# Design review: a minibinder for the Spongiibacter zinc resistance-associated protein

Target sequence: MLIRSISILFFSTWVLVMPAQAAEALSSASIAALADKLELTSQQREQVNKLIVRYAAKAAELQKESVALRQDMQLQPLPEMTRSTIAAMSQRAGSVAARHTGSILQTQMEFYGLLTPSQQAEYRRLRKAGQEKTGVSAAQ

Starting binder sequence: SEEEVRKTIEKLFEEYREELKAAKDDPAKVLKVQDKAFDKVYKILPDRDDRLMGYQMLFELIQKYLKELQ

Co-folded model of the target and the binder:
Amino acid sequence: MLIRSISILFFSTWVLVMPAQAAEALSSASIAALADKLELTSQQREQVNKLIVRYAAKAAELQKESVALRQDMQLQPLPEMTRSTIAAMSQRAGSVAARHTGSILQTQMEFYGLLTPSQQAEYRRLRKAGQEKTGVSAAQ
Amino acid sequence: SEEEVRKTIEKLFEEYREELKAAKDDPAKVLKVQDKAFDKVYKILPDRDDRLMGYQMLFELIQKYLKELQ
């Protein structure tokens, strides 16, 4: 199978990679485990599923934009590269990353909002315990 | 035990293999099949520690399979 275009030595592809830690936080298995630990009702689980489907659709849309940006970067003629061209491509890359991060945070916020106060307290305890395990300090 | 959970999850995964294959090109359908499979884990494993292991094992099997289908 012939790979797509070979990467041009003059461009970095790292700017189009989403953070692995954020993707792991929203994995289906992690969400199923959390729903089990929090004893979500059937109705709450249905609402969580809708959130996950919506997130997945947004992530797929952003992935398409990342691919398109990568292609545009590979096709940009270097003699025609300007500060304006660099700024525009940099802004597109930043926009994709920011919108993906925002989608993750929005999904987490909406998930939290589906919980009862008792479930919210337990969720906070679970997050704190997980952060202590990884050595990440949480803002209290 | 971890080995007993793994055998159970592998058997359960086989119940959904064809449905996953049929859904592979539609992310929304894949998520629906995954939700059914996770709900089955919840129903057949009575111990919570076993269920928590099972969700992760099942997710890994499904992701590996979907990757192989591409």
């Amino acid at each position: 199978m012939l790979i797509r275009s070979i990467s041009i030595l003059f461009f970095s592809t790292w700017v189009l990679v989403m953070p692995a830690q954020a993707a792991e936080a929203l994995s289906s298995a992690s969400i199923a485990a959390l729903a089990d630990k929090l004893e979500l009702t059937s109705q709450q689980r249905e609402q969580v599923n809708k959130l996950i489907v919506r997130y997945a659709a947004k992530a797929a849309e952003l992935q398409k934009e990342s691919v398109a940006l990568r292609q545009d970067m590979q096709l940009q003629p270097l003699p025609e590269m300007t500060r304006s061209t660099i700024a525009a491509m940099s802004q597109r890359a930043g926009s994709v990353a920011a919108r993906h991060t925002g989608s993750i945070l929005q999904t987490q916020m909406e998930f939290y909002g589906l919980l009862t106060p008792s479930q919210q307290a337990e969720y906070r305890r679970l997050r704190k315990a997980g952060q202590e395990k990884t050595g990440v300090s949480a803002a209290q | 035990s971890e080995e007993e959970v793994r055998k159970t999850i592998e058997k359960l995964f086989e119940e959904y293999r064809e449905e996953l294959k049929a859904a592979k090109d539609d992310p929304a359908k894949v998520l629906k099949v995954q939700d059914k499979a996770f709900d089955k884990v919840y129903k057949i494993l009575p111990d919570r520690d076993d269920r928590l292991m099972g969700y992760q094992m099942l997710f890994e099997l499904i992701q590996k399979y979907l990757k192989e289908l591409q």

The target is the zinc resistance-associated protein from Spongiibacter. The site is mostly helical and runs from Ser28 to Ala60, mixing alanines and larger hydrophobic residues with polar and charged ones. The 70-residue binder faces it with its second and third helices.

All structures and outcomes here are computed rather than measured, so even a plausible effect on binding remains a prediction. Each mutant is compared with the parent sequence, meaning the best design up to that point.

## 1. Tryptophan in place of Asp39

Binder Asp39, on helix 2, only grazes target Arg45. With tryptophan here, the mutant is level with the parent sequence by the score and is not kept. The indole rests against target Ser42 and Arg45, but that extra contact apparently brings no net benefit.

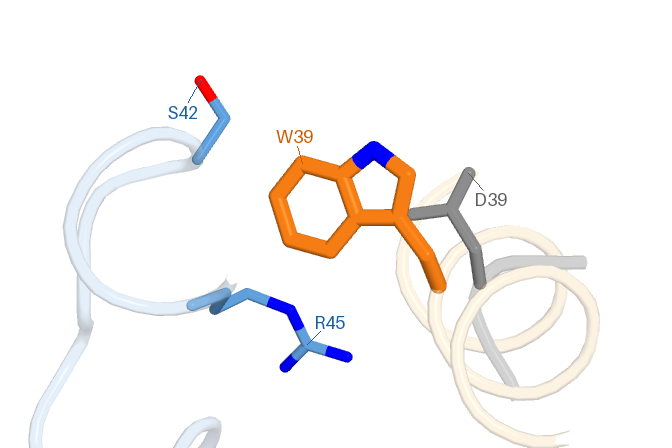
Tryptophan (orange) in place of binder Asp39 (gray), with target Ser42 and Arg45 in blue. These views use one predicted model apiece and draw its polar contacts as dashes; the text counts only contacts that most of the models share.

## 2. Serine in place of Leu31

Leu31, on binder helix 2, lies against target Val53. The serine mutant comes out behind in the prediction. It has no reliable docked arrangement, and a small polar side chain probably covers this hydrophobic spot poorly.

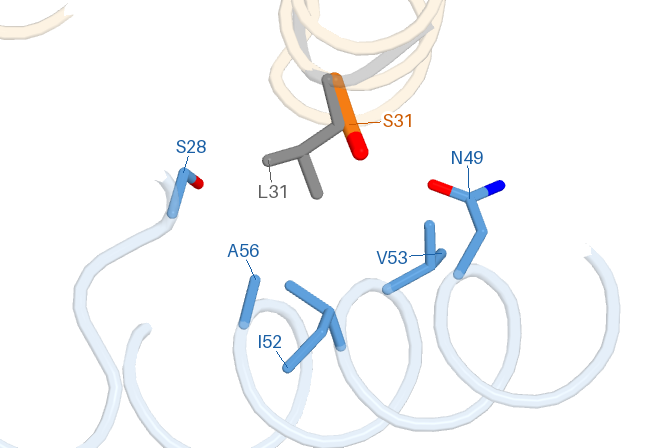
Serine in place of Leu31, overlaid on the parent pose, with target Ile52, Val53 and Ala56.

## 3. Phenylalanine in place of Gln56

Gln56, on binder helix 3, makes only marginal contact with target Ala29. Phenylalanine brings a large predicted loss, and the binder cannot be placed with confidence. So faint an original contact does not explain the size of the effect.

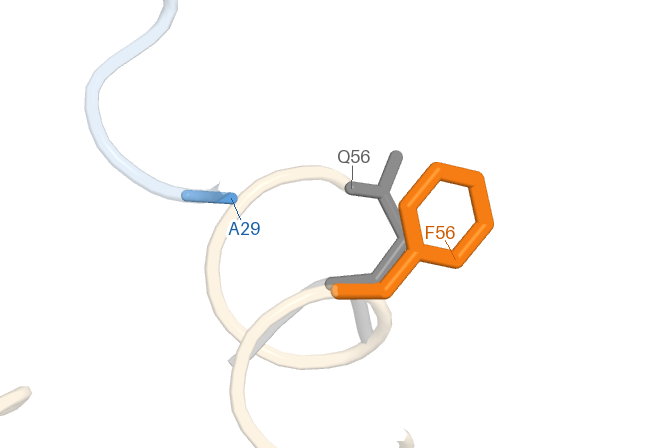
Phenylalanine in place of Gln56, overlaid on the parent pose near target Ala29.

## 4. Valine in place of Leu52

Leu52, on binder helix 3, touches target Ala33 and Lys37. Valine leaves the prediction essentially unchanged, so leucine stays. The shorter side chain reaches only Ala33, while binder Arg48 now meets Lys37, which may compensate.

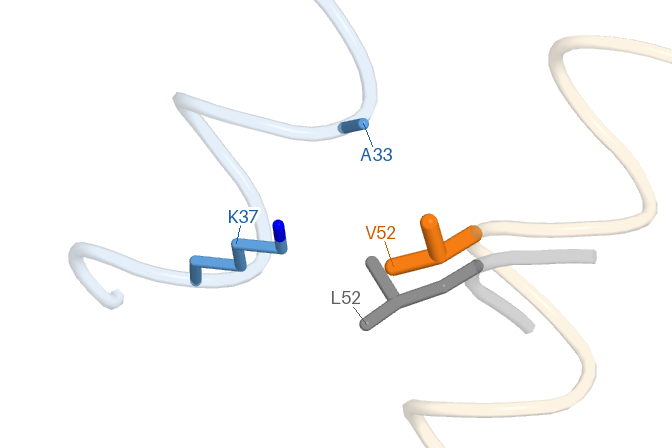
Valine in place of Leu52, beside target Ala33 and Lys37.

## 5. Alanine in place of Arg48

Arg48, on binder helix 3, forms salt bridges with target Asp36 and the loop residue Glu39. The alanine mutant is far inferior by the score. No dependable complex emerges, probably because a methyl group has neither the charge nor the reach to engage this acidic patch.

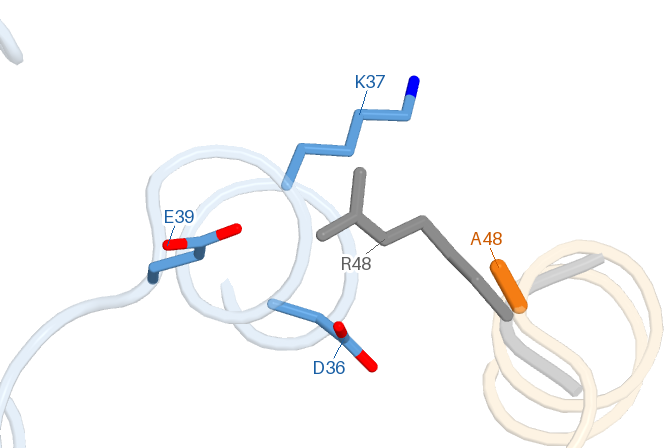
Alanine in place of Arg48, overlaid on the parent pose, with target Asp36, Lys37 and Glu39.

## 6. Asparagine in place of Phe38

Phe38, on binder helix 2, covers target Ser28, Ala29 and Ala32. Asparagine comes out ahead in the prediction and joins the parent sequence. It hydrogen-bonds to Ser28 and still touches Ala32. Binder Gln34 also settles against Ser28, and binder Arg48 gains a hydrogen bond to the backbone of target Asp36. A compact amide seems to suit the serine hydroxyl better than a bulky ring does.

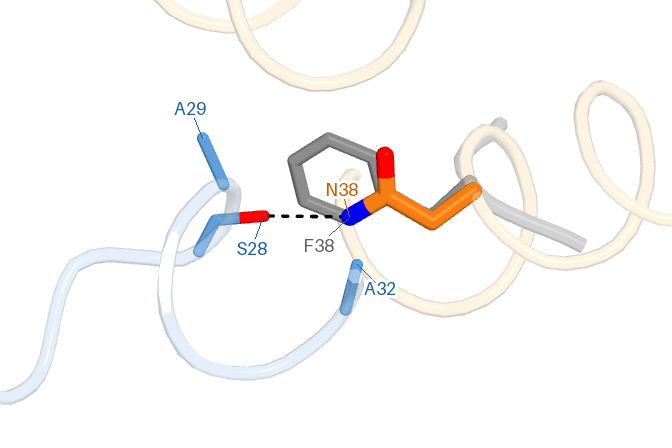
Asparagine in place of Phe38, facing target Ser28, Ala29 and Ala32.

## 7. Valine in place of Leu31

In the current parent sequence, binder Leu31 contacts target Ile52 and Val53. Valine gives a predicted gain and is carried forward. It keeps both contacts and adds target Ala56, while binder Pro27 reaches target Ala60. Unlike serine, valine shortens the side chain while keeping it hydrophobic, which may let the helices fit more closely.

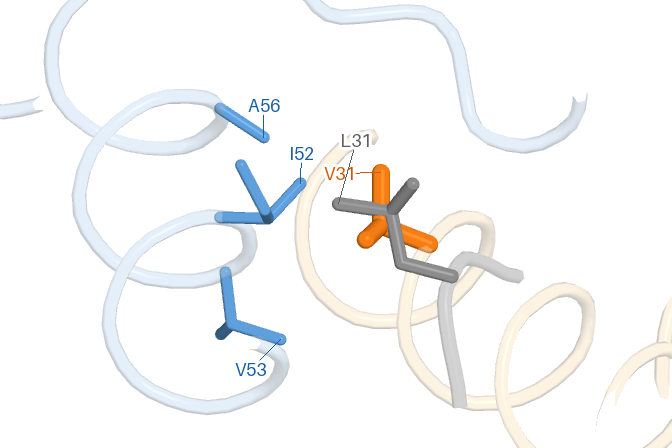
Valine in place of Leu31, with target Ile52, Val53 and Ala56.

## 8. Glutamate in place of Asp39

Binder Asp39 now brushes target Arg45 and Asn49. The glutamate mutant is neither superior nor inferior by the score, and aspartate remains. Glutamate forms a salt bridge with Arg45, and the binder shifts. Its Pro27 meets target Ala56 and its Asp35 hydrogen-bonds to Asn49, but its Val31 leaves Ala56. These changes may roughly cancel.

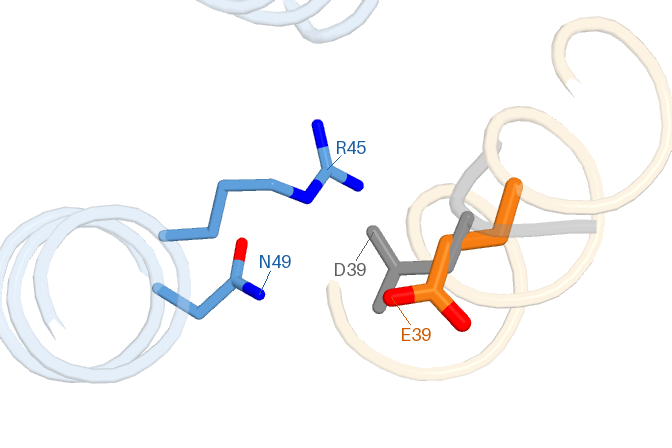
Glutamate in place of Asp39, near target Arg45 and Asn49.

## 9. Histidine in place of Tyr55

Tyr55, on binder helix 3, lies across target Ala29, Ala32, Ala33 and Asp36, and hydrogen-bonds to that aspartate. The predicted loss with histidine is large, and the binder's position becomes uncertain. The smaller, more polar ring probably cannot both cover the alanines and reach Asp36.

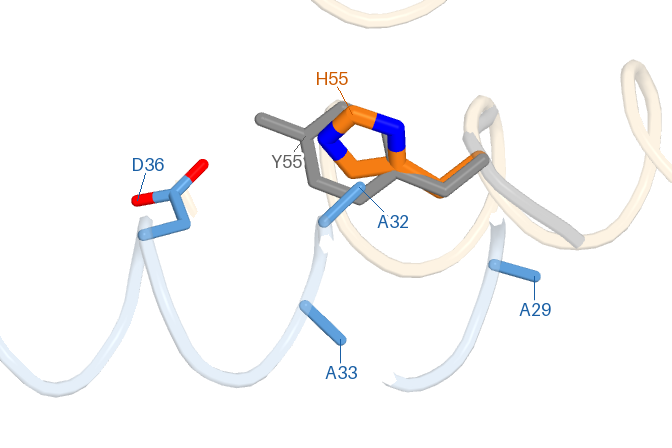
Histidine in place of Tyr55, overlaid on the parent pose, with target Ala29, Ala32, Ala33 and Asp36.

## 10. Isoleucine in place of Gln34

Gln34, on binder helix 2, rests against target Ser28 and hydrogen-bonds to it. Isoleucine is inferior by the score. In a shifted pose it touches target Phe10 instead, and binder Val31 loses target Ala56. Isoleucine's side chain cannot hydrogen-bond, which suggests that the bond to Ser28 helps keep helix 2 aligned.

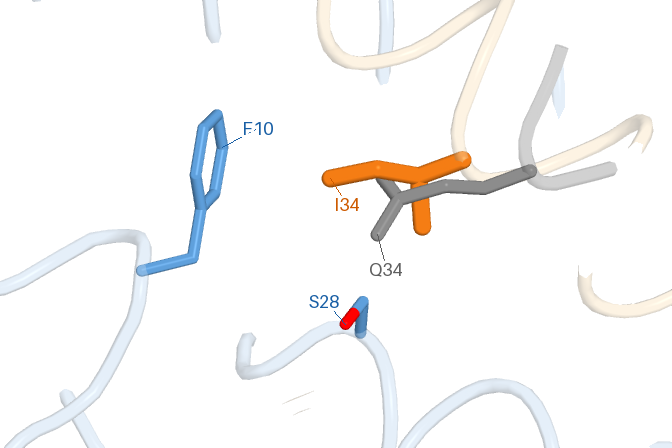
Isoleucine in place of Gln34, with target Phe10 and Ser28.

## 11. Glutamate in place of Leu52

Binder Leu52 still sits against target Ala33 and Lys37. With glutamate, the mutant comes out far behind in the prediction and yields no trustworthy pose. Although glutamate could in principle pair with the lysine, it puts a negative charge by the alanine and near target Asp36. Since valine is tolerated, hydrophobic character seems to matter more here than length.

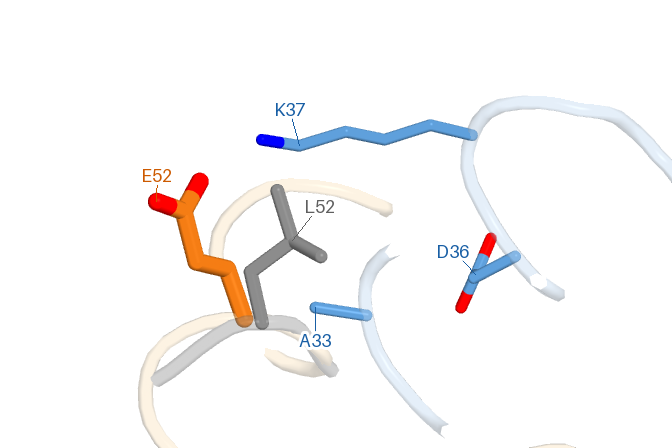
Glutamate in place of Leu52, overlaid on the parent pose, with target Ala33, Asp36 and Lys37.

## 12. Methionine in place of Gln56

Binder Gln56 scarcely reaches target Ala29. By the score, methionine is far inferior, and the modelled placement is unreliable. A flexible hydrophobic chain thus fares much as the rigid phenylalanine does. Glutamine's polarity may matter, though the contacts do not show why.

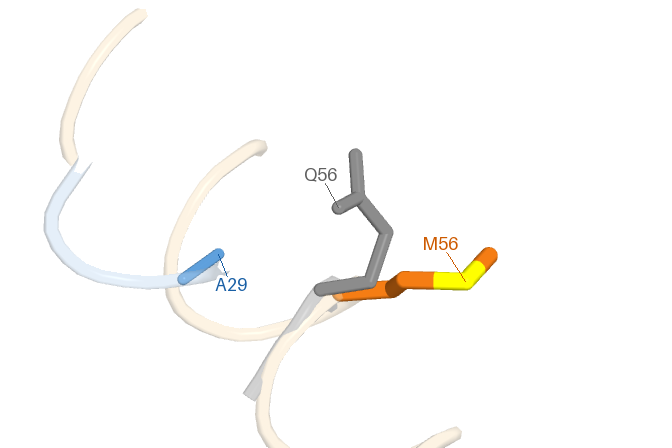
Methionine in place of Gln56, overlaid on the parent pose beside target Ala29.

## 13. Leucine in place of Tyr55

Binder Tyr55 spans target Ala29, Ala32 and Ala33 and hydrogen-bonds to Asp36. Leucine causes a large predicted loss, leaving no well-defined complex. Together with the histidine mutant, this suggests that neither hydrophobicity nor a polar ring is enough to replace tyrosine's broad face and distant hydroxyl.

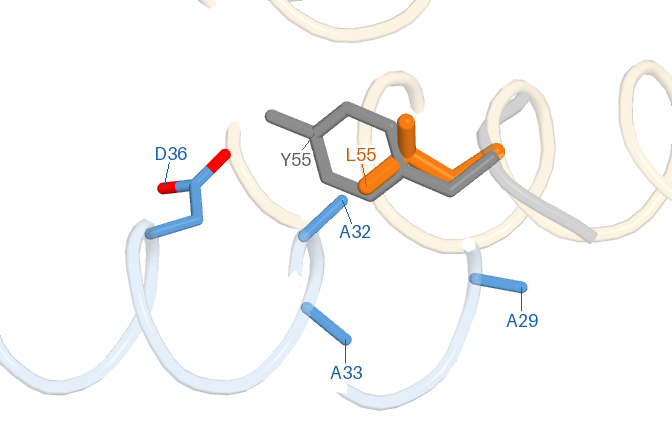
Leucine in place of Tyr55, overlaid on the parent pose, with target Ala29, Ala32, Ala33 and Asp36.

## 14. Isoleucine in place of Phe59

Phe59, on binder helix 3, contacts target Ser27 and Ala29. Isoleucine roughly ties with the parent sequence in the prediction and is not adopted. It retains Ala29, the pose moves, and binder Asp39 gains a hydrogen bond to target Asn49. The aromatic ring appears dispensable here.

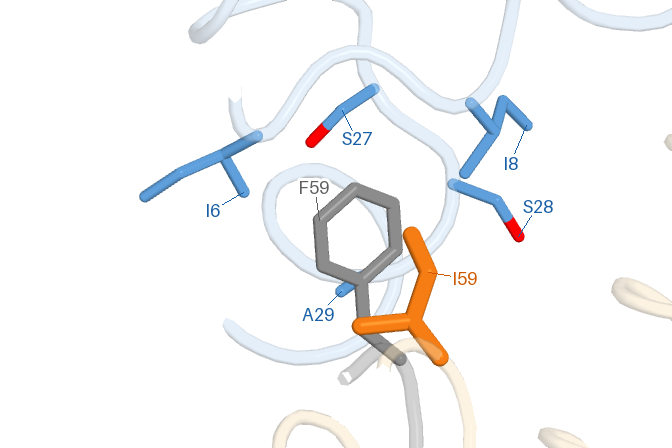
Isoleucine in place of Phe59, with target residues including Ser27, Ser28 and Ala29.

## 15. Asparagine in place of Tyr42

Tyr42, on binder helix 2, leans on target Asp36 and Arg45. The asparagine mutant falls far behind in the prediction, with no convincing docking. Asparagine is probably too short to span those two target residues as the ring does.

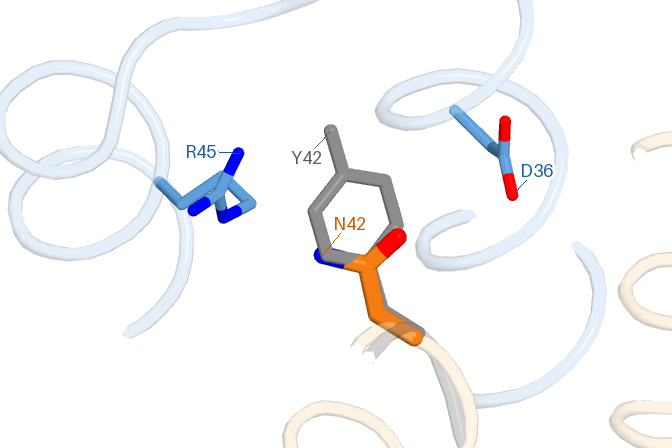
Asparagine in place of Tyr42, overlaid on the parent pose, with target Asp36 and Arg45.

## 16. Asparagine in place of Asp35

Asp35, on binder helix 2, touches target Asn49. Asparagine is far superior by the score and is kept. It stays against Asn49, hydrogen-bonds to that residue's backbone and reaches target Ile52, while binder Asp39 also gains a hydrogen bond to Asn49. The likely reason is that an amide can donate to a backbone carbonyl, which a carboxylate cannot, and is easier to bury beside isoleucine.

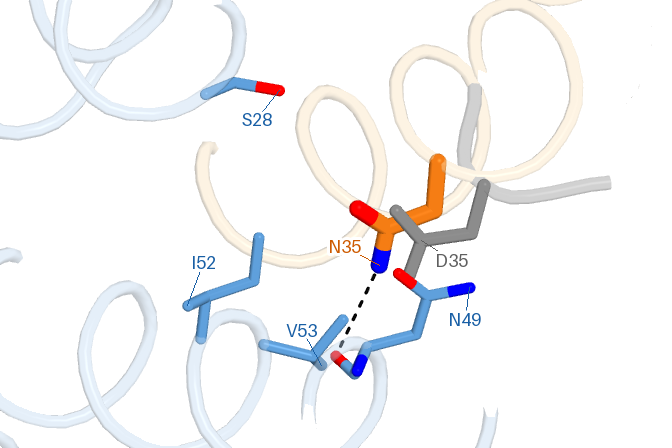
Asparagine in place of Asp35, with target Ser28, Asn49, Ile52 and Val53.

## The resulting design

The best design in the series has this sequence: SEEEVRKTIEKLFEEYREELKAAKDDPAKVVKVQNKANDKVYKILPDRDDRLMGYQMLFELIQKYLKELQ

It carries valine in place of Leu31, asparagine in place of Asp35 and asparagine in place of Phe38. It comes out far ahead of the starting binder in the prediction, and its interface is modelled with confidence.

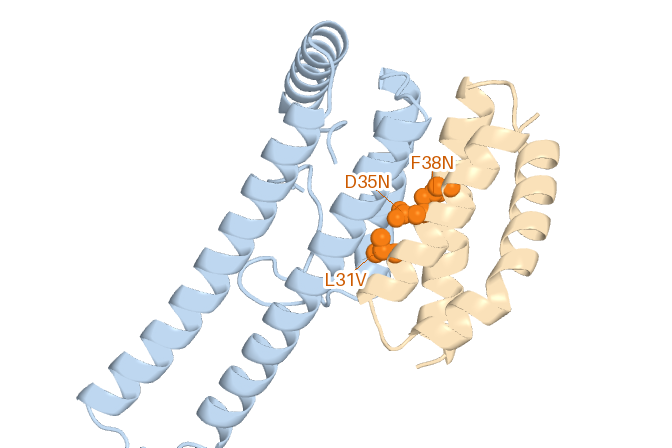
The whole final complex, with the target pale blue, the binder pale orange and the side chains that differ from the start as orange spheres.

## What this target wants from a binder

On binder helix 2, the predictions favor a compact hydrophobic residue at position 31, where valine meets target Ile52, Val53 and Ala56. Neutral amides are favored further along: Gln34 and Asn38 face target Ser28, and Asn35 bonds to the backbone of target Asn49. Tyrosine is preferred at position 42, spanning target Asp36 and Arg45.

On helix 3, they favor Arg48 beside target Asp36, leucine or valine at position 52 against target Ala33, and Tyr55 covering the target's alanines while bonding to Asp36. In the final model, binder Arg48 simply touches that aspartate, and the salt bridge comes from binder Arg51, which is untested. Binder positions 39 and 59 tolerate the substitutions tried without predicted gain.

In the binder, the predictions argue against serine at 31, isoleucine at 34 and glutamate at 52. They also disfavor shrinking Tyr42, Arg48 or Tyr55, and putting a large hydrophobic residue in place of Gln56, however little it appears to touch the target.